The target was an ankyrin repeat domain-containing protein from the mussel Mytilus galloprovincialis. Its site combined a largely hydrophobic surface, formed by helices toward the N-terminus, with a border of polar and charged residues.

Target sequence: MSFLTKCKETFNCLKNLSSASKYKVNDEEELLFASINQGNFKMAKILIDGKMNVNWRDYSDSTPLITICRTTTRNQENDDIVGFAQFLLDRGADLHLTDIYGKCAFDYADGNSLKRVIELFKEYNEA

The starting design was a three-helix minibinder of 65 residues: SDDEENGVTRKQLKILAKRMLNFGKDLLKEDPNHKENQEVVKALKKMRKAKTPKELWKLFTKAFG

A model of the two together, with the target as the first chain:
Amino acid sequence: MSFLTKCKETFNCLKNLSSASKYKVNDEEELLFASINQGNFKMAKILIDGKMNVNWRDYSDSTPLITICRTTTRNQENDDIVGFAQFLLDRGADLHLTDIYGKCAFDYADGNSLKRVIELFKEYNEA
Amino acid sequence: SDDEENGVTRKQLKILAKRMLNFGKDLLKEDPNHKENQEVVKALKKMRKAKTPKELWKLFTKAFG
């Protein structure tokens, strides 16, 4: 997919995010985590490839990787979720960072029974 | 409204344009002669410099609409 096409799709994602949300997100950190929480991974990927820290911490010390693992239930795990987790790991997402509750991405993936994400983490952790 | 169009604020557009520009510059480092990417980067630079919401949306529509 060309860079032009990625830009067009990402701006469309921004319109959908703003339409779905009651509050306006005017902070880069808030935009990143809002996009992840709403499943707008095309926007989140552009933000990260656009030099946002892949291990950025929100107000609860959650990272993008922790966030996707915490907010995904067993029945919601799909190719987009696993693909986004892989994207984060490929860019240096740290599996060992913990949030304010002392939980890392692995802890949440295990607690939510995200079998495909757990398998992915084991591959990266062993490498 | 002047600060908002289609539910998107000028600030949100500028943030996204900034991050897309960073990504586009990396792509041009790897392939400096990529004409389409050169044009997208030029458009993003103009969008970052836009002073009003109407100017920003006009540039967006021209480049990406």

All structures and effects on binding described here were computed, not measured.

The first mutant changed binder methionine 20 to alanine in helix 1, where the methionine lay against target Cys7, Thr10 and Phe11. Predicted binding was probably weaker, and the starting design was kept. Ala20 only grazed target Phe3, Cys7 and Ile46, which suggested that a methyl group was too small to fill the space.

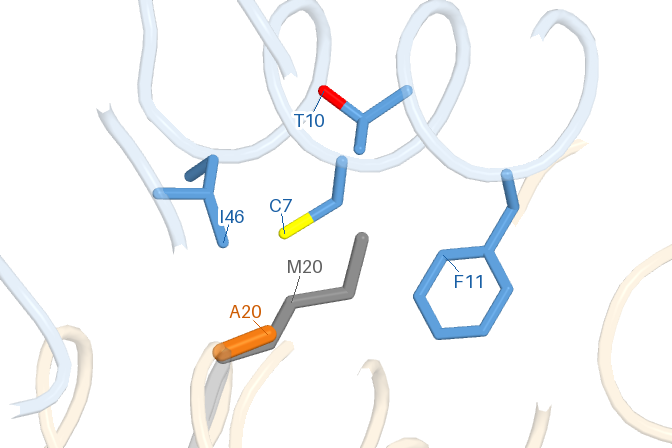
Methionine 20 to alanine, with the old side chain in gray, the new one in orange, and target Cys7, Thr10, Phe11 and Ile46 in blue. Dashes in these pictures mark polar contacts in a single prediction; the text goes by what most predictions agree on, which may be fewer bonds.

In binder helix 3, phenylalanine 64 to tyrosine added a hydroxyl to a ring nestled among target Leu4, Cys7, Lys8 and Phe11. The mutation was computed to be unfavorable and was dropped. Tyr64 kept target Leu4 and Lys8 but lost Cys7 and Phe11, perhaps because this greasy patch had no place for a polar group.

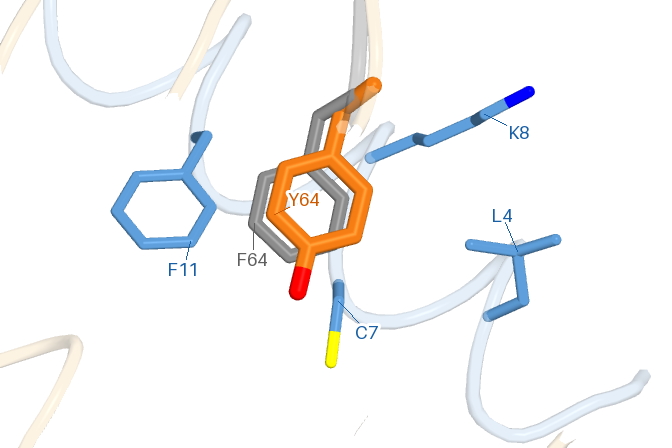
Phenylalanine 64 to tyrosine, with target Leu4, Cys7, Lys8 and Phe11.

Phenylalanine 64 to lysine replaced the same binder ring with a flexible, charged chain. This mutant was expected to be a far weaker binder than the starting design. Lys64 hardly reached target Lys8, although binder Trp57 gained a contact with target Lys15. The likely cost was the lost hydrophobic packing, compounded by a positive charge beside a target lysine.

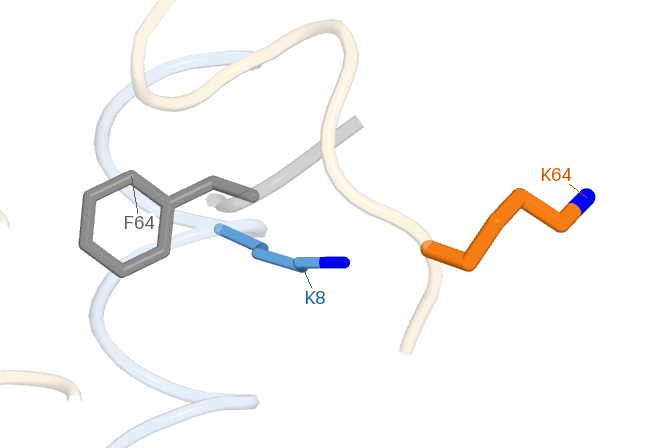
Phenylalanine 64 to lysine, with target Lys8 and the old binder overlaid on the new pose.

Leucine 13 to glutamate altered a binder helix 1 residue that rested on target Phe11. It was predicted to destabilize the complex and was not kept. Glu13 touched target Leu14 instead, while binder Gln12 lost that contact. Binder Trp57 picked up target Phe11 and Lys15, and binder Phe60 reached target Asn12. These gains apparently did not offset placing a carboxylate against a nonpolar surface.

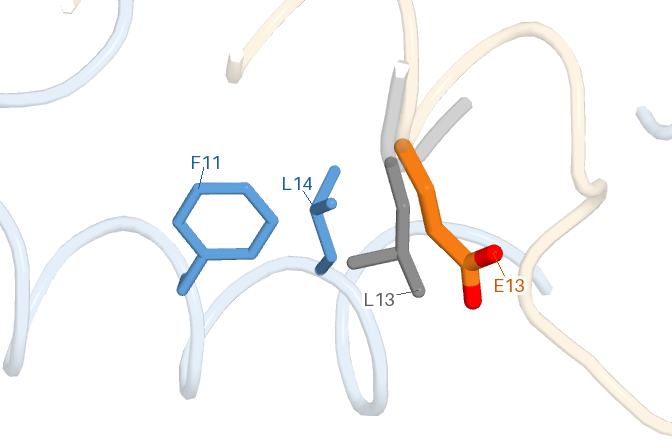
Leucine 13 to glutamate, with target Phe11 and Leu14.

Nearby in the binder, isoleucine 15 to lysine replaced a side chain that leaned on target Asp27 and Glu28. Predicted binding was much weaker than for the starting design. The complex could not be modelled reliably, so no new contacts could explain the result. Despite its acidic neighbors, the position may have needed branched, nonpolar bulk more than a complementary charge.

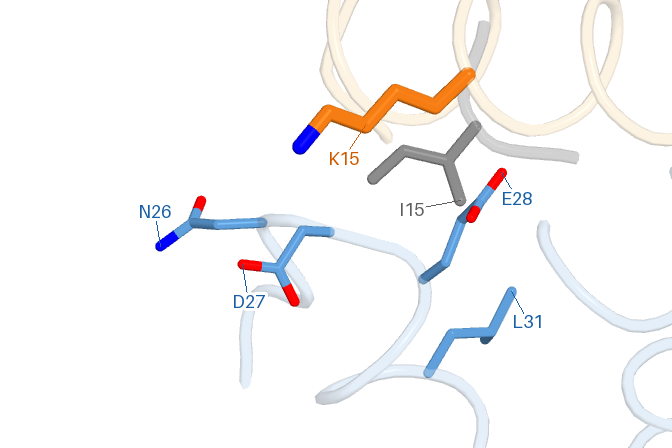
Isoleucine 15 to lysine, with target Asn26, Asp27, Glu28 and Leu31.

Methionine 20 to leucine revisited the binder position facing target Cys7, Thr10 and Phe11. The mutation was predicted to be very harmful and was discarded. Leu20 kept those partners and added target Ile46, which binder Phe23 lost, while binder Leu44 gained target Phe11. The contacts alone did not explain so large a penalty, but a branched side chain may have fitted less well than slender, flexible methionine.

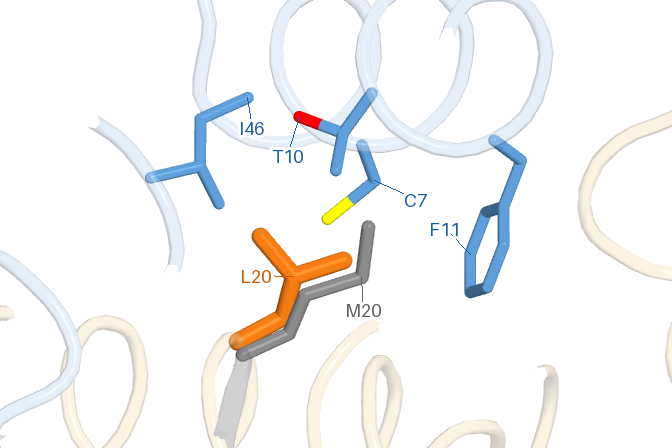
Methionine 20 to leucine, with target Cys7, Thr10, Phe11 and Ile46.

Lysine 25 to glutamine removed a charge from a binder helix 1 position with no lasting target contact. The mutant was expected to be a stronger binder and became the best design so far. Gln25 also stayed clear of the target, and binder Met47 lost target Phe11, so the contacts did not account for the gain. Reducing the binder's positive charge may have helped near a site with several lysines.

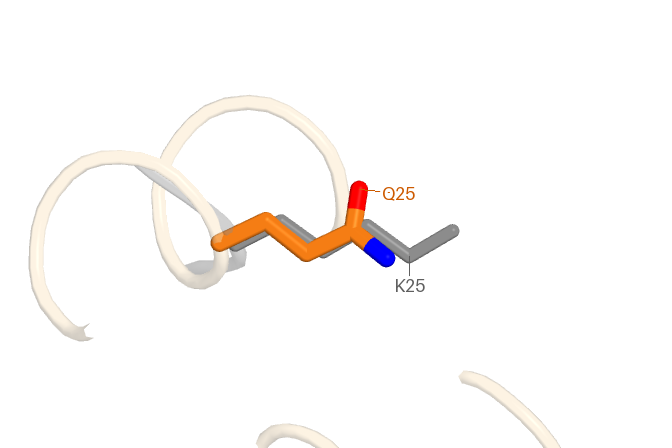
Lysine 25 to glutamine, with no target residue close enough to draw.

With Gln25 carried forward, binder methionine 20 to asparagine put a short amide where methionine met target Cys7, Thr10 and Phe11. It was computed to be strongly unfavorable and was dropped. Asn20 touched target Cys7 and hydrogen-bonded to Thr10 but lost Phe11, while binder Leu16 and Met47 gained target Met43 and Phe11, respectively. The hydrogen bond seemed a poor substitute for methionine's long, nonpolar shape.

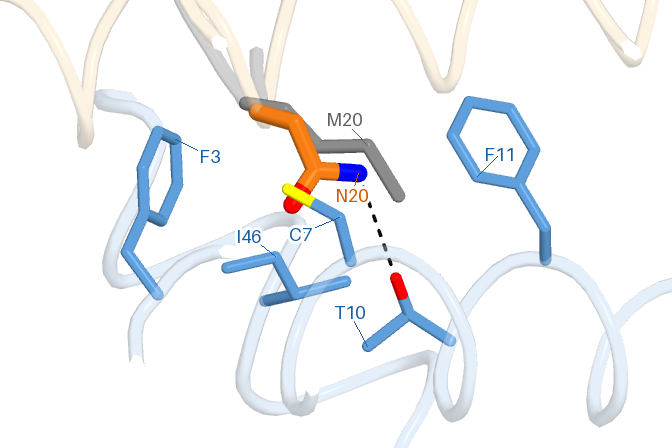
Methionine 20 to asparagine, with target Phe3, Cys7, Thr10, Phe11 and Ile46.

Leucine 27 to tyrosine enlarged a binder helix 1 side chain that touched target Phe3. Predicted binding was far weaker than for the best design so far. Tyr27 still met target Phe3, and binder Leu16 and Met47 again gained target Met43 and Phe11. The contacts offered no clear cause, though the larger, more polar ring may have been hard to accommodate.

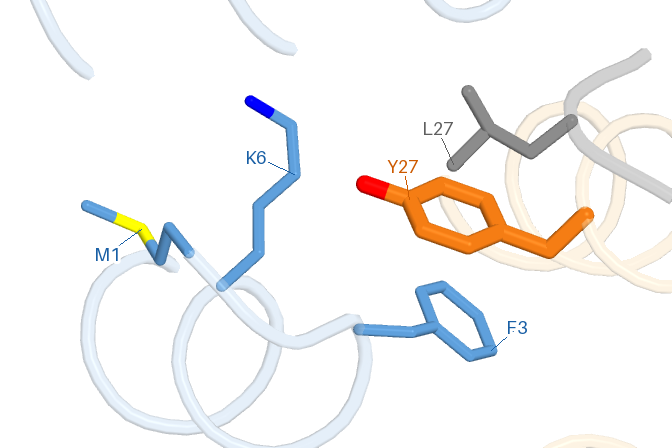
Leucine 27 to tyrosine, with target Met1, Phe3 and Lys6.

Phenylalanine 60 to leucine trimmed a binder helix 3 residue lying against target Phe11. The mutation was predicted to be harmless but brought no clear gain, and it was not kept. Leu60 held the contact, and binder Met47 joined it. Binder Glu4 lost its salt bridge to target Lys24, binder Thr9 its contact with that lysine, and binder Gln12 its hydrogen bond to the target Val25 backbone. An aromatic ring appeared dispensable here.

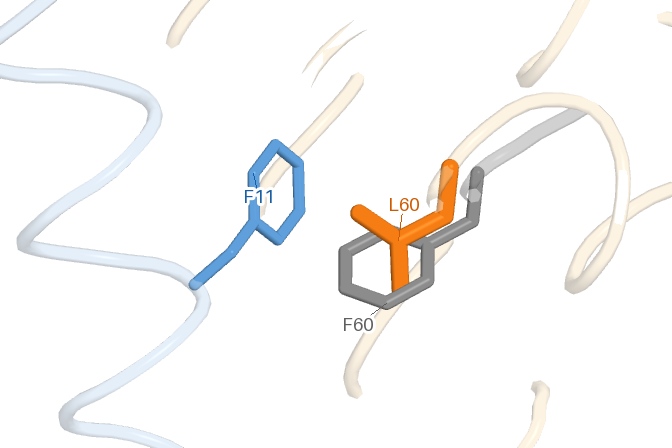
Phenylalanine 60 to leucine, with target Phe11.

In binder helix 2, leucine 44 to phenylalanine enlarged another partner of target Phe3. It was predicted to destabilize the complex greatly and was discarded. Phe44 touched target Cys7 instead, and binder Phe64 lost target Cys7 and Phe11. The new ring probably crowded Phe64 out of place.

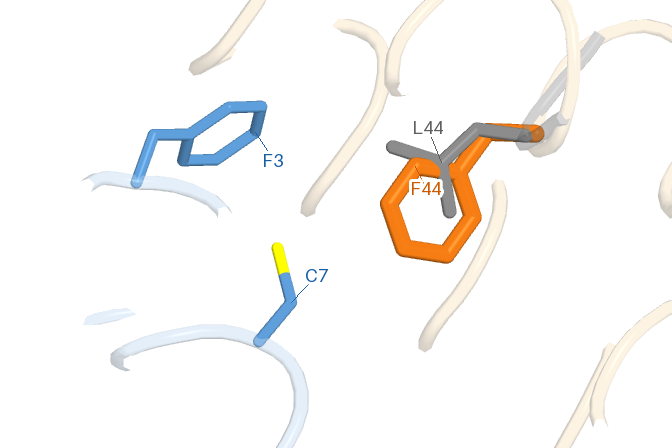
Leucine 44 to phenylalanine, with target Phe3 and Cys7.

Lysine 62 to glutamate reversed a charge in binder helix 3, at a position without a persistent target contact. The mutation was computed to be favorable and joined Gln25 in the best design so far. Glu62 found no steady partner either. Any benefit was presumably indirect, perhaps again through a lower net positive charge.

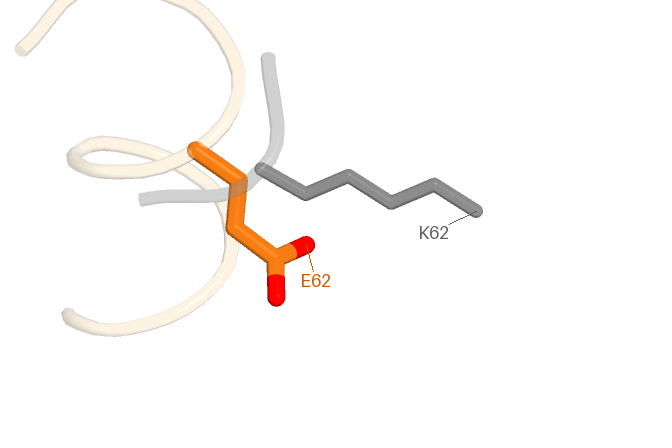
Lysine 62 to glutamate, with no target residue near enough to show.

Proline 53 to valine changed a residue early in binder helix 3 that also lay outside the interface. Predicted binding was stronger, and this mutant, retaining Gln25 and Glu62, became the best design so far. Val53 made no stable target contact, leaving the gain unexplained. It may have subtly changed how helix 3 was positioned.

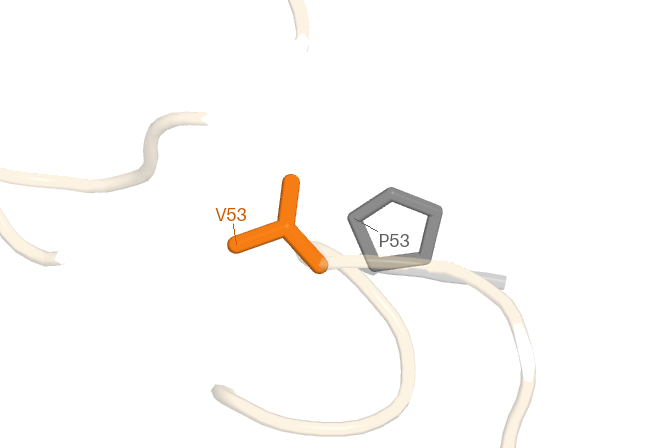
Proline 53 to valine, with no target residue within drawing distance.

Glycine 7 to aspartate added a side chain to a binder loop residue that just brushed target Ser18. The mutant was expected to be a weaker binder and was set aside. Asp7 had no lasting partner, binder Val8 lost target Leu14 and Lys15, and binder Thr9 lost its hydrogen bond to target Asn26. Meanwhile, binder Leu13 gained target Leu14, and binder Leu16 and Met20 gained target Phe11. Glycine's backbone freedom may have let the loop settle against the target.

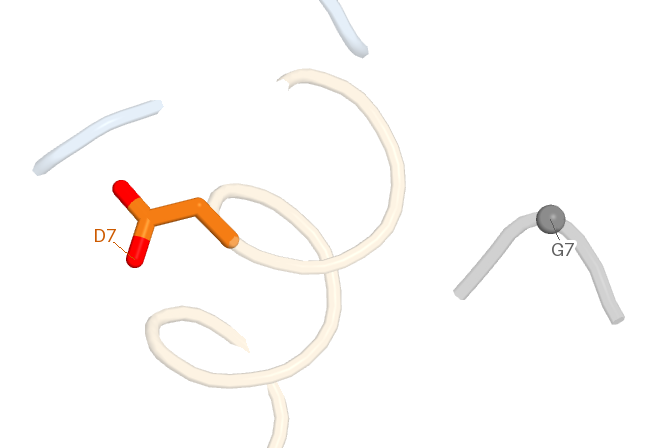
Glycine 7 to aspartate, with the old binder overlaid on the new pose and no target residue close enough to draw.

Leucine 44 to arginine introduced a charge where the binder leucine met target Phe3. It was predicted to be very harmful and was not kept. No dependable bound arrangement emerged, so new contacts could not be assigned. Together with the phenylalanine mutant, this suggested a need for a nonpolar side chain of modest size.

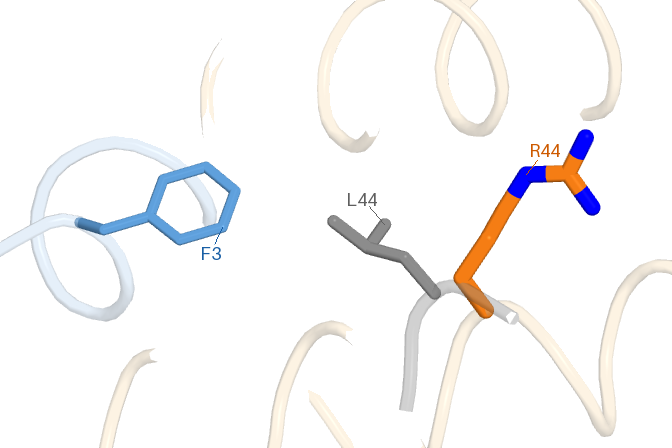
Leucine 44 to arginine, with target Phe3.

Arginine 19 to methionine altered the middle of binder helix 1. The arginine formed a salt bridge with target Glu28, lay along target Leu47, Gly50 and Met52, and hydrogen-bonded to the target backbone at Gly50 and Lys51. Predicted binding was much weaker, so the arginine stayed. Met19 preserved the packing but none of the polar bonds. Binder Thr9 and Gln12 also lost hydrogen bonds to the target, and binder Leu16 lost target Met43, although binder Lys11 gained target Asp27. The guanidinium group probably anchored this part of the interface.

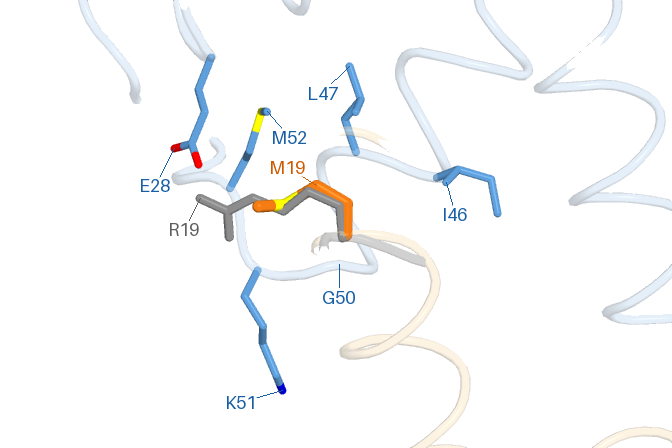
Arginine 19 to methionine, with target Glu28, Ile46, Leu47, Gly50, Lys51 and Met52.

The best design overall combined lysine 25 to glutamine, lysine 62 to glutamate and proline 53 to valine. It was expected to be a far stronger binder than the starting design, and its interface was modelled with confidence.

Final sequence: SDDEENGVTRKQLKILAKRMLNFGQDLLKEDPNHKENQEVVKALKKMRKAKTVKELWKLFTEAFG

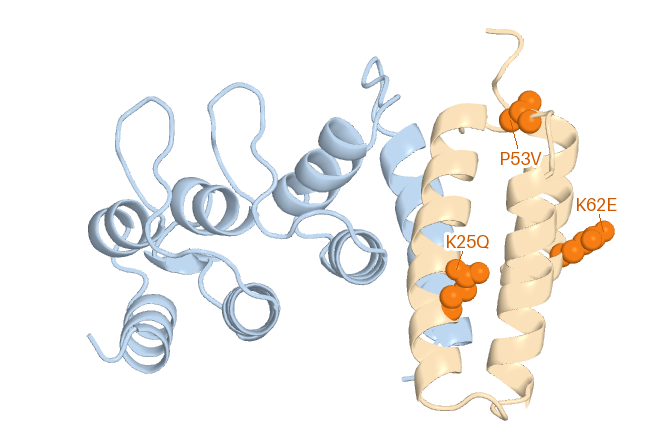
The final complex, with the target in pale blue, the binder in pale orange and the side chains that differ from the start as orange spheres.

For this target, the predictions favored a closely fitted hydrophobic core: binder Leu13 on target Phe11, flexible Met20 on target Cys7 and Thr10, medium-sized Leu27 and Leu44 beside Phe23 around target Phe3, and an unsubstituted Phe64 ring among target Leu4, Cys7, Lys8 and Phe11. Binder position 60 accepted either phenylalanine or leucine. At the polar border, they favored nonpolar Ile15, a pliable Gly7 and, in particular, Arg19 on the binder, with that arginine linking target Glu28 to the target backbone. Binder Lys18 and Asp26 added salt bridges to target Glu28 and Lys51 but, like Phe23, were never varied.

The predictions argued against polar or charged groups in the core, extra bulk around target Phe3, and even a conservative replacement for binder Met20. They favored preserving the contact residues and adjusting positions outside the interface, where replacing two lysines and a proline gave the computed gains.